User: A tryptophan sits next to the C-terminus of my target, a putative ferric reductase from Nocardioides, and a 63-residue minibinder is modelled against it.

Target: MPAVLSGPHGRFVHGKGTDRQVWIAGGVGVTPFLSWLRSLDEQPPPDRVDFFYSVSQESDGEVPYLAEMRAILERHPEVDLHVVRSAVDGRLTARRVLERSGADPRHLSIFMCGPEPMVRDLQQGFRADGVSALRIHREHFDWR

Starting binder: GFTPAQRQFFEDQLVVGREEARHAGNTSDDPFDIVDFLEAEGQMMPEQAAVLREFVRERARQQ

Model: That is target W143. Binder helix 1 runs from it across target T31, V28 and Y65, supported by helices 2 and 3. Every structure and outcome here is a computed prediction, not a laboratory measurement. Each design is compared with the parent, the best so far, and only improvements carry forward.

User: Is F2W/V15L deleterious to binding?

Model: Yes, it is predicted to be deleterious. W2, in the opening loop, only grazes target W143, while L15 in helix 1 rests on target Y65 as valine does. Binder Q48 loses its hydrogen bond to the target H140 backbone, which may contribute.

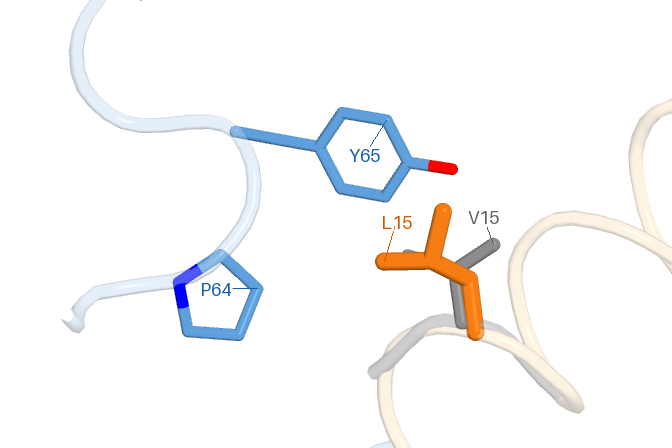
V15L beside target P64 and Y65, with the old side chain gray, the new orange and target residues blue. Dashes in these pictures mark polar contacts in a single prediction; only those that persist from model to model count as bonds in the text.

User: Is binding impaired by Q13E/Q48F?

Model: Yes, predicted binding is severely impaired. In the parent, Q13 meets target T31, and Q48 in helix 3 meets target H140 and F141. The design cannot be placed reliably, so a cost from burying glutamate is only a guess.

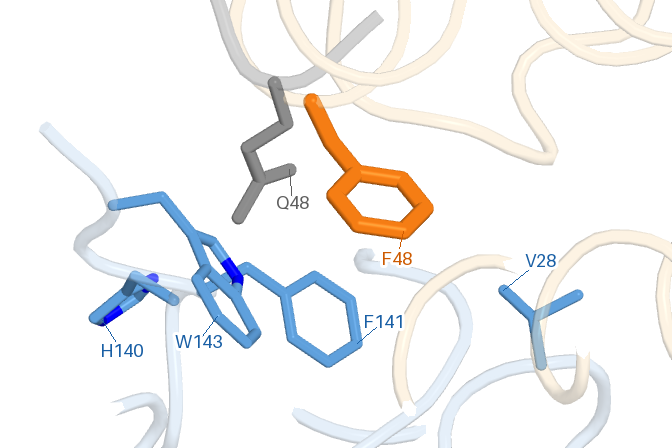
Q48F overlaid on the parent's pose, near target H140, F141 and W143.

User: Could you say whether Q6D/L38P is favourable?

Model: It is predicted to be very unfavourable. The parent's Q6 touches target W143 and its L38 covers target V28. No dependable pose emerges, but proline may disrupt helix 2.

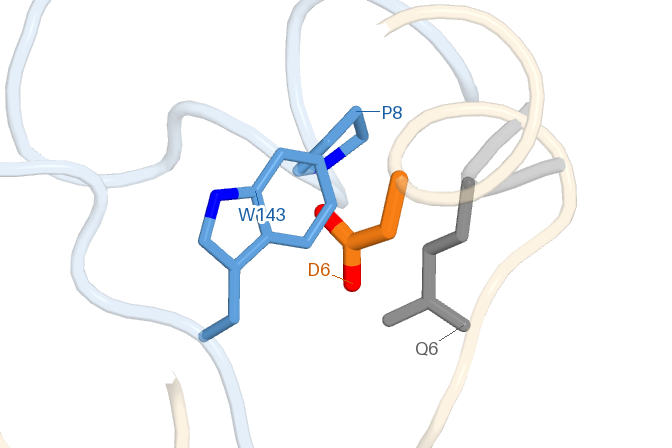
Q6D overlaid on the parent's pose, near target P8 and W143.

User: Rate D12V/E20T/H23L for binding.

Model: Harmful, the predictions suggest. Along helix 1, V12 retains nonpolar contact but gives up aspartate's salt bridge to target R38 and hydrogen bond to target Y65, a plausible cost. T20 scarcely reaches target G27, and L23 loses histidine's bond to the target S56 backbone.

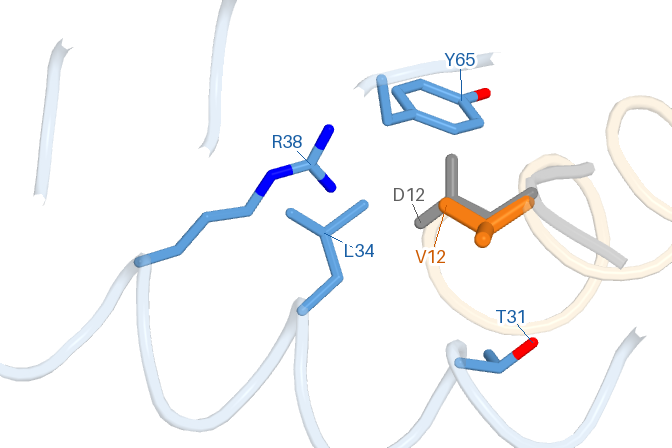
D12V among target T31, L34, R38 and Y65.

User: Is E19Y/H23E deleterious?

Model: No, it is predicted to be advantageous and becomes the parent. Binder E19 only leans on target P64, whereas Y19 also hydrogen-bonds to target Q57 and E62, and binder E20 gains a bond to target S56. These may outweigh E23 losing histidine's backbone bond and approaching the like-charged target E58.

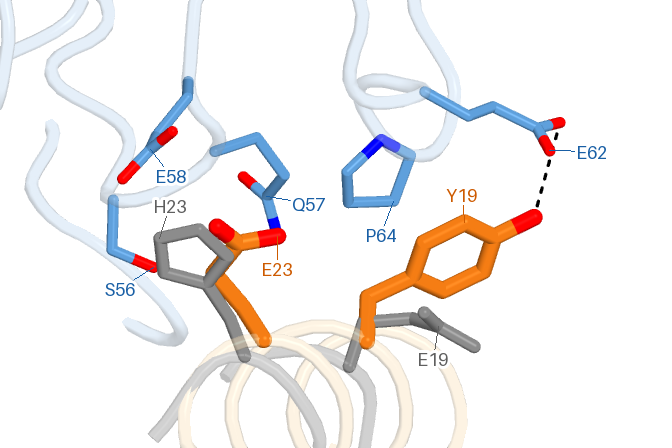
E19Y/H23E beside target S56, Q57, E58, E62 and P64.

User: Is binding impaired by Q13M/V15P/V51A?

Model: Yes, heavily, as modelled. M13 trades target V28 for F141, P15 largely lets go of target Y65, and A51 in helix 3 leaves target W143. Binder Y19 loses both hydrogen bonds. Proline may distort helix 1, though its effect is not isolated.

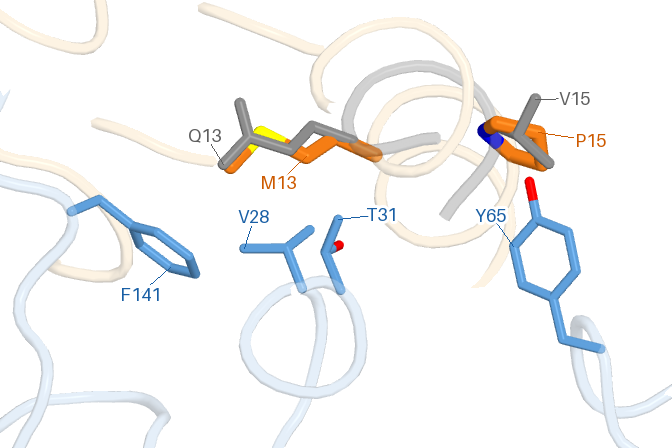
Q13M/V15P with target V28, T31, Y65 and F141.

User: Is Y19N/E23P a favourable change?

Model: No, the prediction is unfavourable. The smaller N19 keeps target Q57 and P64 but loses E62. P23 only brushes target S56 and may strain the end of helix 1.

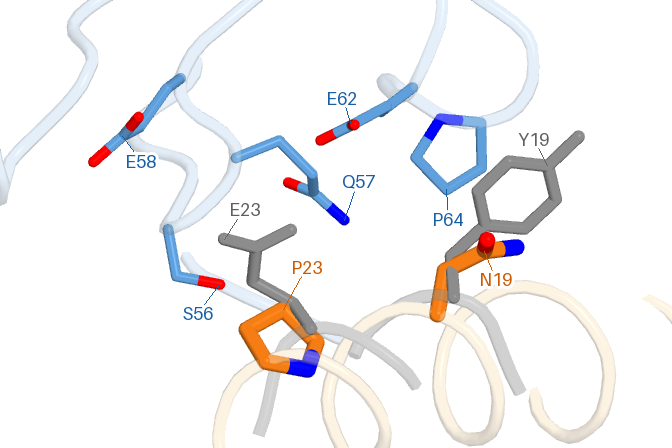
Y19N/E23P near target S56, Q57, E62 and P64.

User: Rate Q8V/E20D.

Model: Most likely neutral by prediction, so the parent stays. Binder position 8 hardly meets target R38 either way. The shorter D20 exchanges target G27 and S56 for a hydrogen bond to Q57, perhaps offsetting contacts lost by binder V16 and Y19.

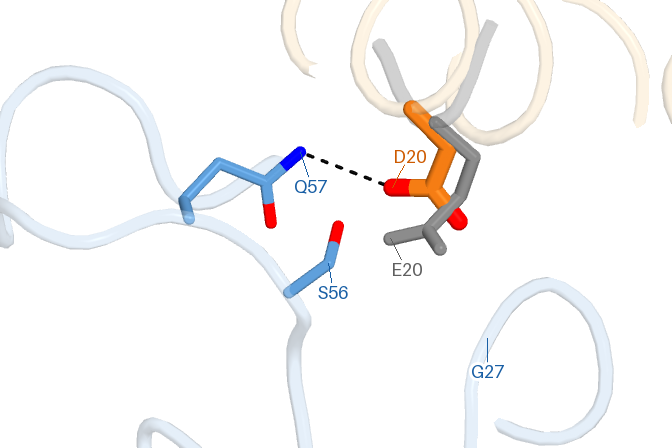
E20D beside target G27, S56 and Q57.

User: Is Q8Y/E23L/L38K deleterious?

Model: Yes, strongly so in the prediction. The parent's Q8 is peripheral, its E23 lies against target S56 and Q57, and its L38 against target V28. Lysine may suit that nonpolar spot poorly, but there is no trustworthy pose to check.

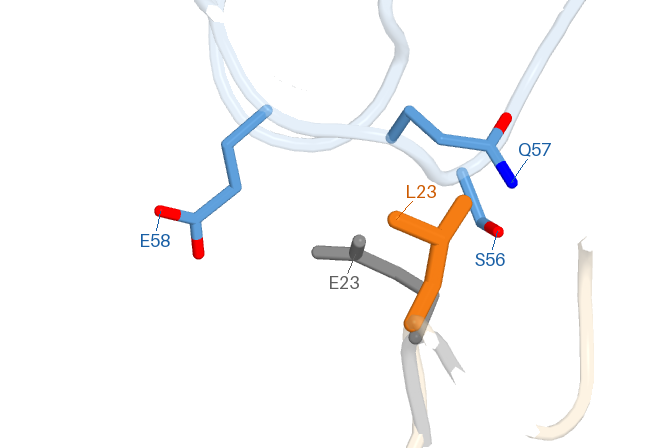
E23L overlaid on the parent's pose, near target S56, Q57 and E58.

User: Does Y19E/Q48E impair binding?

Model: Yes, computed binding is greatly impaired. E19 keeps only target P64, losing tyrosine's hydrogen bonds, although E48 gains one to the target F141 backbone. Extra negative charge may be unwelcome near these acidic target loops.

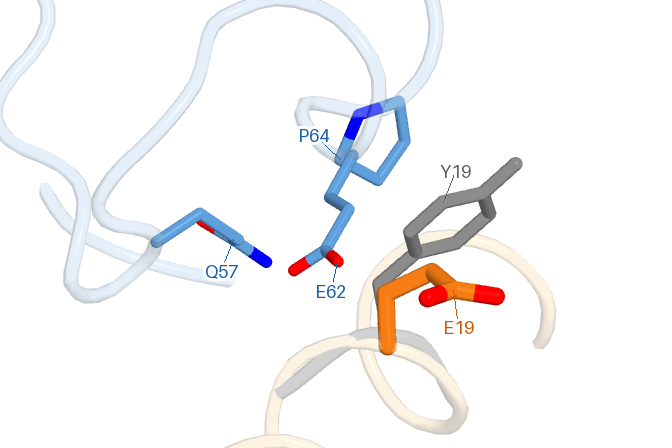
Y19E beside target Q57, E62 and P64.

User: Would you call Q13L/D30N favourable?

Model: No, it is expected to be unfavourable. L13 adds target W143 to glutamine's contacts with V28 and T31, while binder loop position 30 stays off the interface. Binder Y19 loses its hydrogen bonds, but others form elsewhere, so the contacts give no clear explanation.

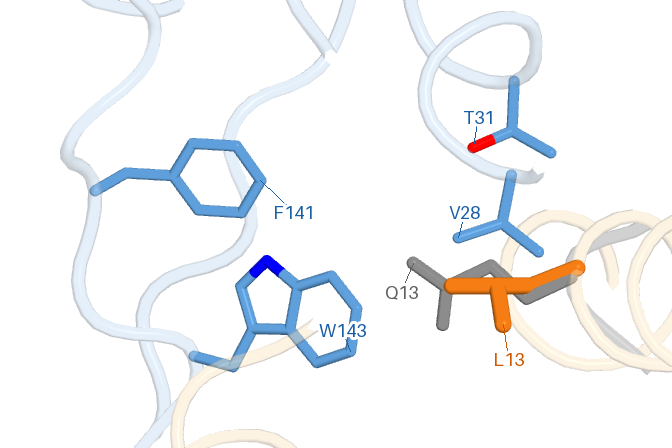
Q13L among target V28, T31, F141 and W143.

User: Rate F9N/F10W/Q13L.

Model: Beneficial, the predictions suggest, and this becomes the parent. N9 keeps only target W143 from phenylalanine's broad footprint, and binder Y19 loses its hydrogen bonds. However, W10 adds a bond to the target W143 backbone, and L13 spans target V28, T31, F141 and W143. Leucine plausibly suits this largely nonpolar patch, though its poorer showing with D30N suggests that context matters.

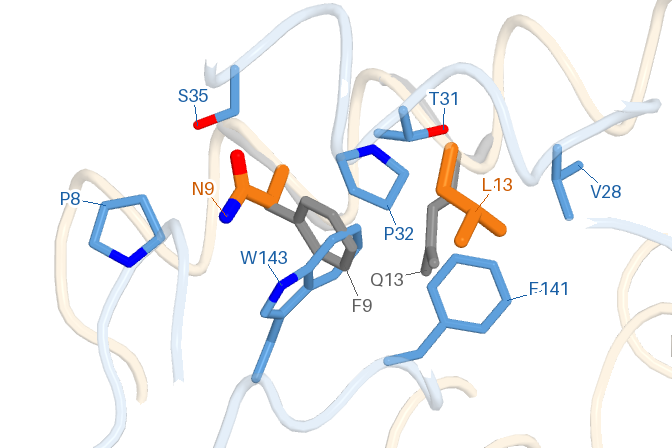
F9N/Q13L among target V28, T31, P32, F141 and W143.

User: Is M45P/Q48R deleterious?

Model: No, it is modelled as advantageous, and both replacements carry forward. In the loop before helix 3, P45 settles against target F141, where methionine has no lasting contact. R48 keeps glutamine's contact with target F141 and adds a hydrogen bond to its backbone. Either could help secure the target's tail.

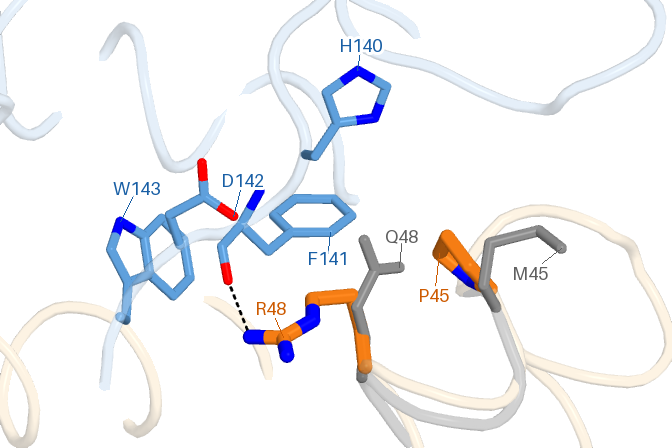
M45P/Q48R beside target H140, F141, D142 and W143.

User: Is binding impaired by W10R/Y19D?

Model: Yes, predicted binding falls sharply. R10 preserves the bond to target W143 but loses F141, while D19 bonds to target Q57 but loses V63. Binder Q6 and N9 also leave target W143. Hydrogen bonds apparently cannot make up for the aromatic packing.

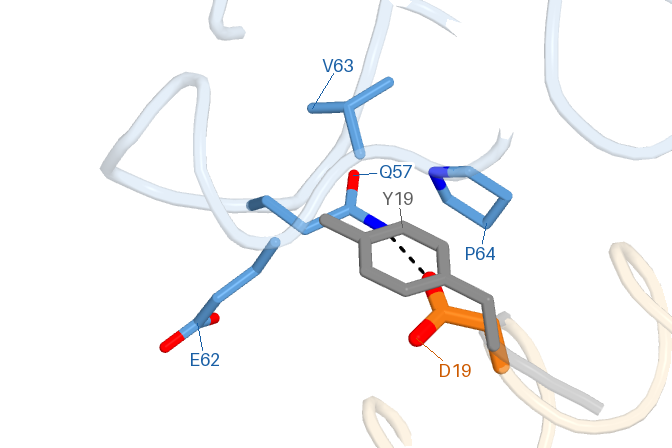
Y19D near target Q57, E62, V63 and P64.

User: Could you say whether E20R/E54H is favourable?

Model: It is computed to be highly unfavourable. R20 leaves target G27 and only skims S56, while H54 in helix 3 forfeits glutamate's salt bridge to target R144. Binder L13 also loses target T31 and W143, suggesting that the disturbance reaches the centre.

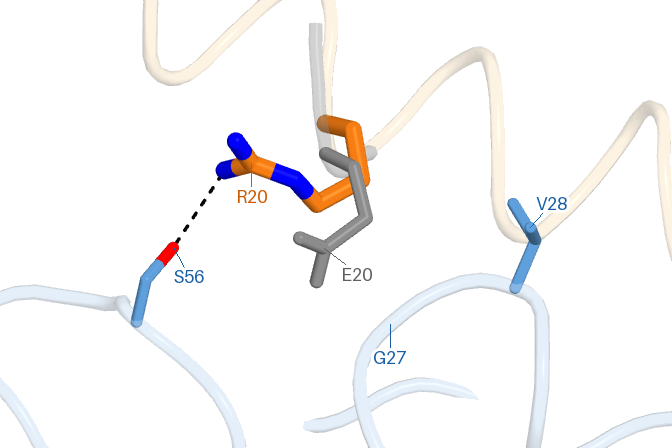
E20R beside target G27, V28 and S56.

User: Rate E20Q/L38T.

Model: Most likely harmful, as modelled. Q20 still meets target G27, but T38 hardly reaches target V28. Losing leucine's nonpolar bulk is a plausible cause, though the lost charge may also count.

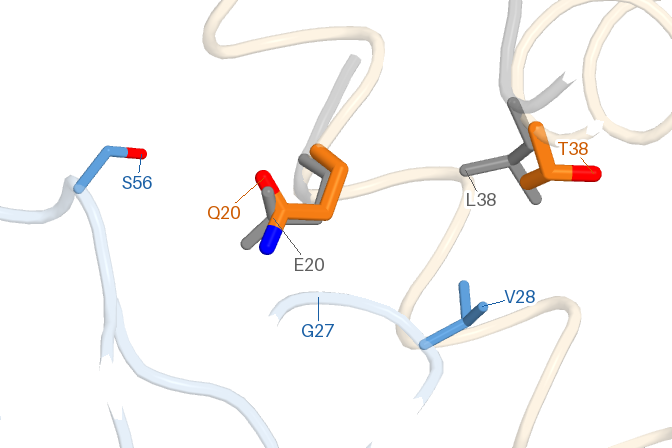
E20Q/L38T with target G27, V28 and S56.

User: Is N9A/V16Y deleterious?

Model: Yes, it is predicted to be severely deleterious. The parent's N9 touches target W143, and its V16 nestles among target V28, V30 and Y65. Tyrosine may overfill that space, but the design's placement is too uncertain to tell.

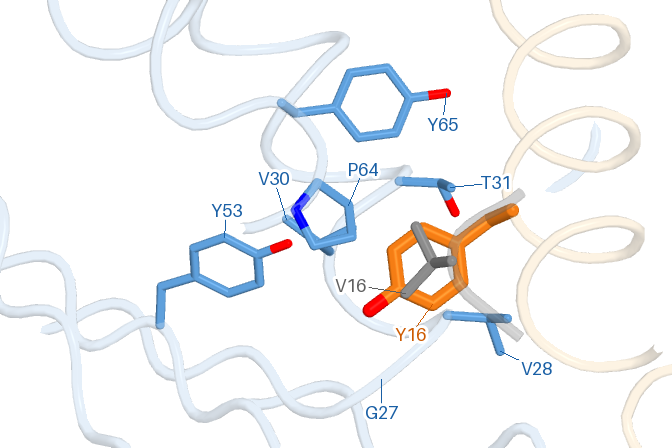
V16Y overlaid on the parent's pose, among target V28, V30, Y53 and Y65.

User: Is binding impaired by N9D/M44A/E54Q?

Model: Yes, greatly, by prediction. D9 moves from target W143 to P8 and H9, loop residue A44 loses target F141, and Q54 loses the salt bridge to target R144. Binder W10's bond to target W143 also goes, so the hold on the tail seems to loosen broadly.

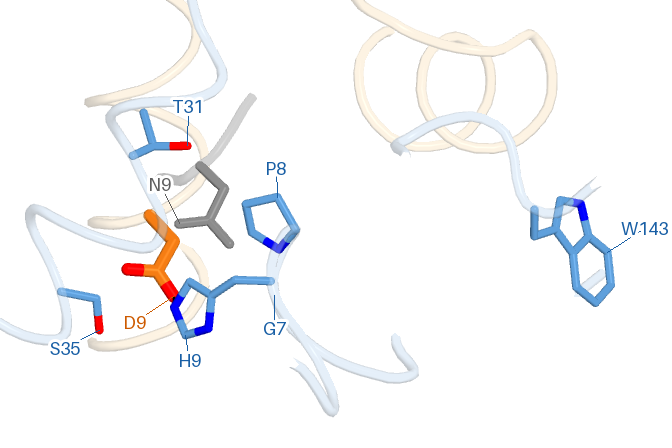
N9D near target P8, H9 and W143.

User: Which design is best overall, and what does this target want?

Model: The best carries F9N/F10W/Q13L/E19Y/H23E/M45P/Q48R. Its interface is confidently modelled, and it is predicted to be far better than the start.

Final binder: GFTPAQRQNWEDLLVVGRYEAREAGNTSDDPFDIVDFLEAEGQMPPERAAVLREFVRERARQQ

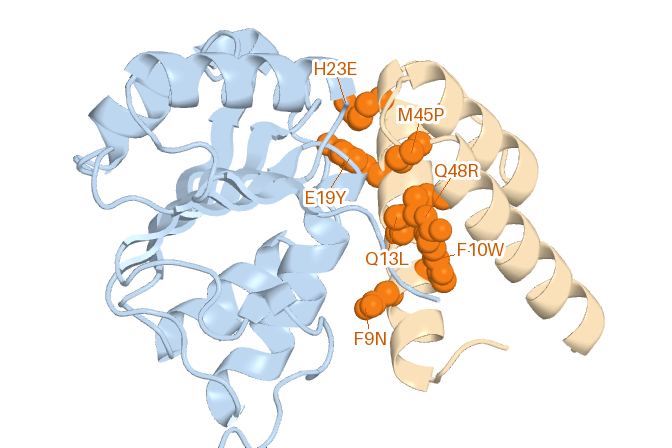
The final complex, with the target pale blue, the binder pale orange and side chains that differ from the start as orange spheres.

Because the replacements come in groups, individual preferences are inferences. The predictions favour a nonpolar centre, with binder L13, a compact V16 and L38 around target V28. They favour aromatics on either side: W10 against target F141 and W143, and Y19 against target V63 and P64. Binder M44, P45 and R48 gather around target F141, while acidic D12 and E54 pair with target R38 and R144.

Designs are predicted to fare better when they keep those acids and aromatics, and avoid proline within helices, a bulky ring at binder position 16, arginine at 20 and polar side chains at 38.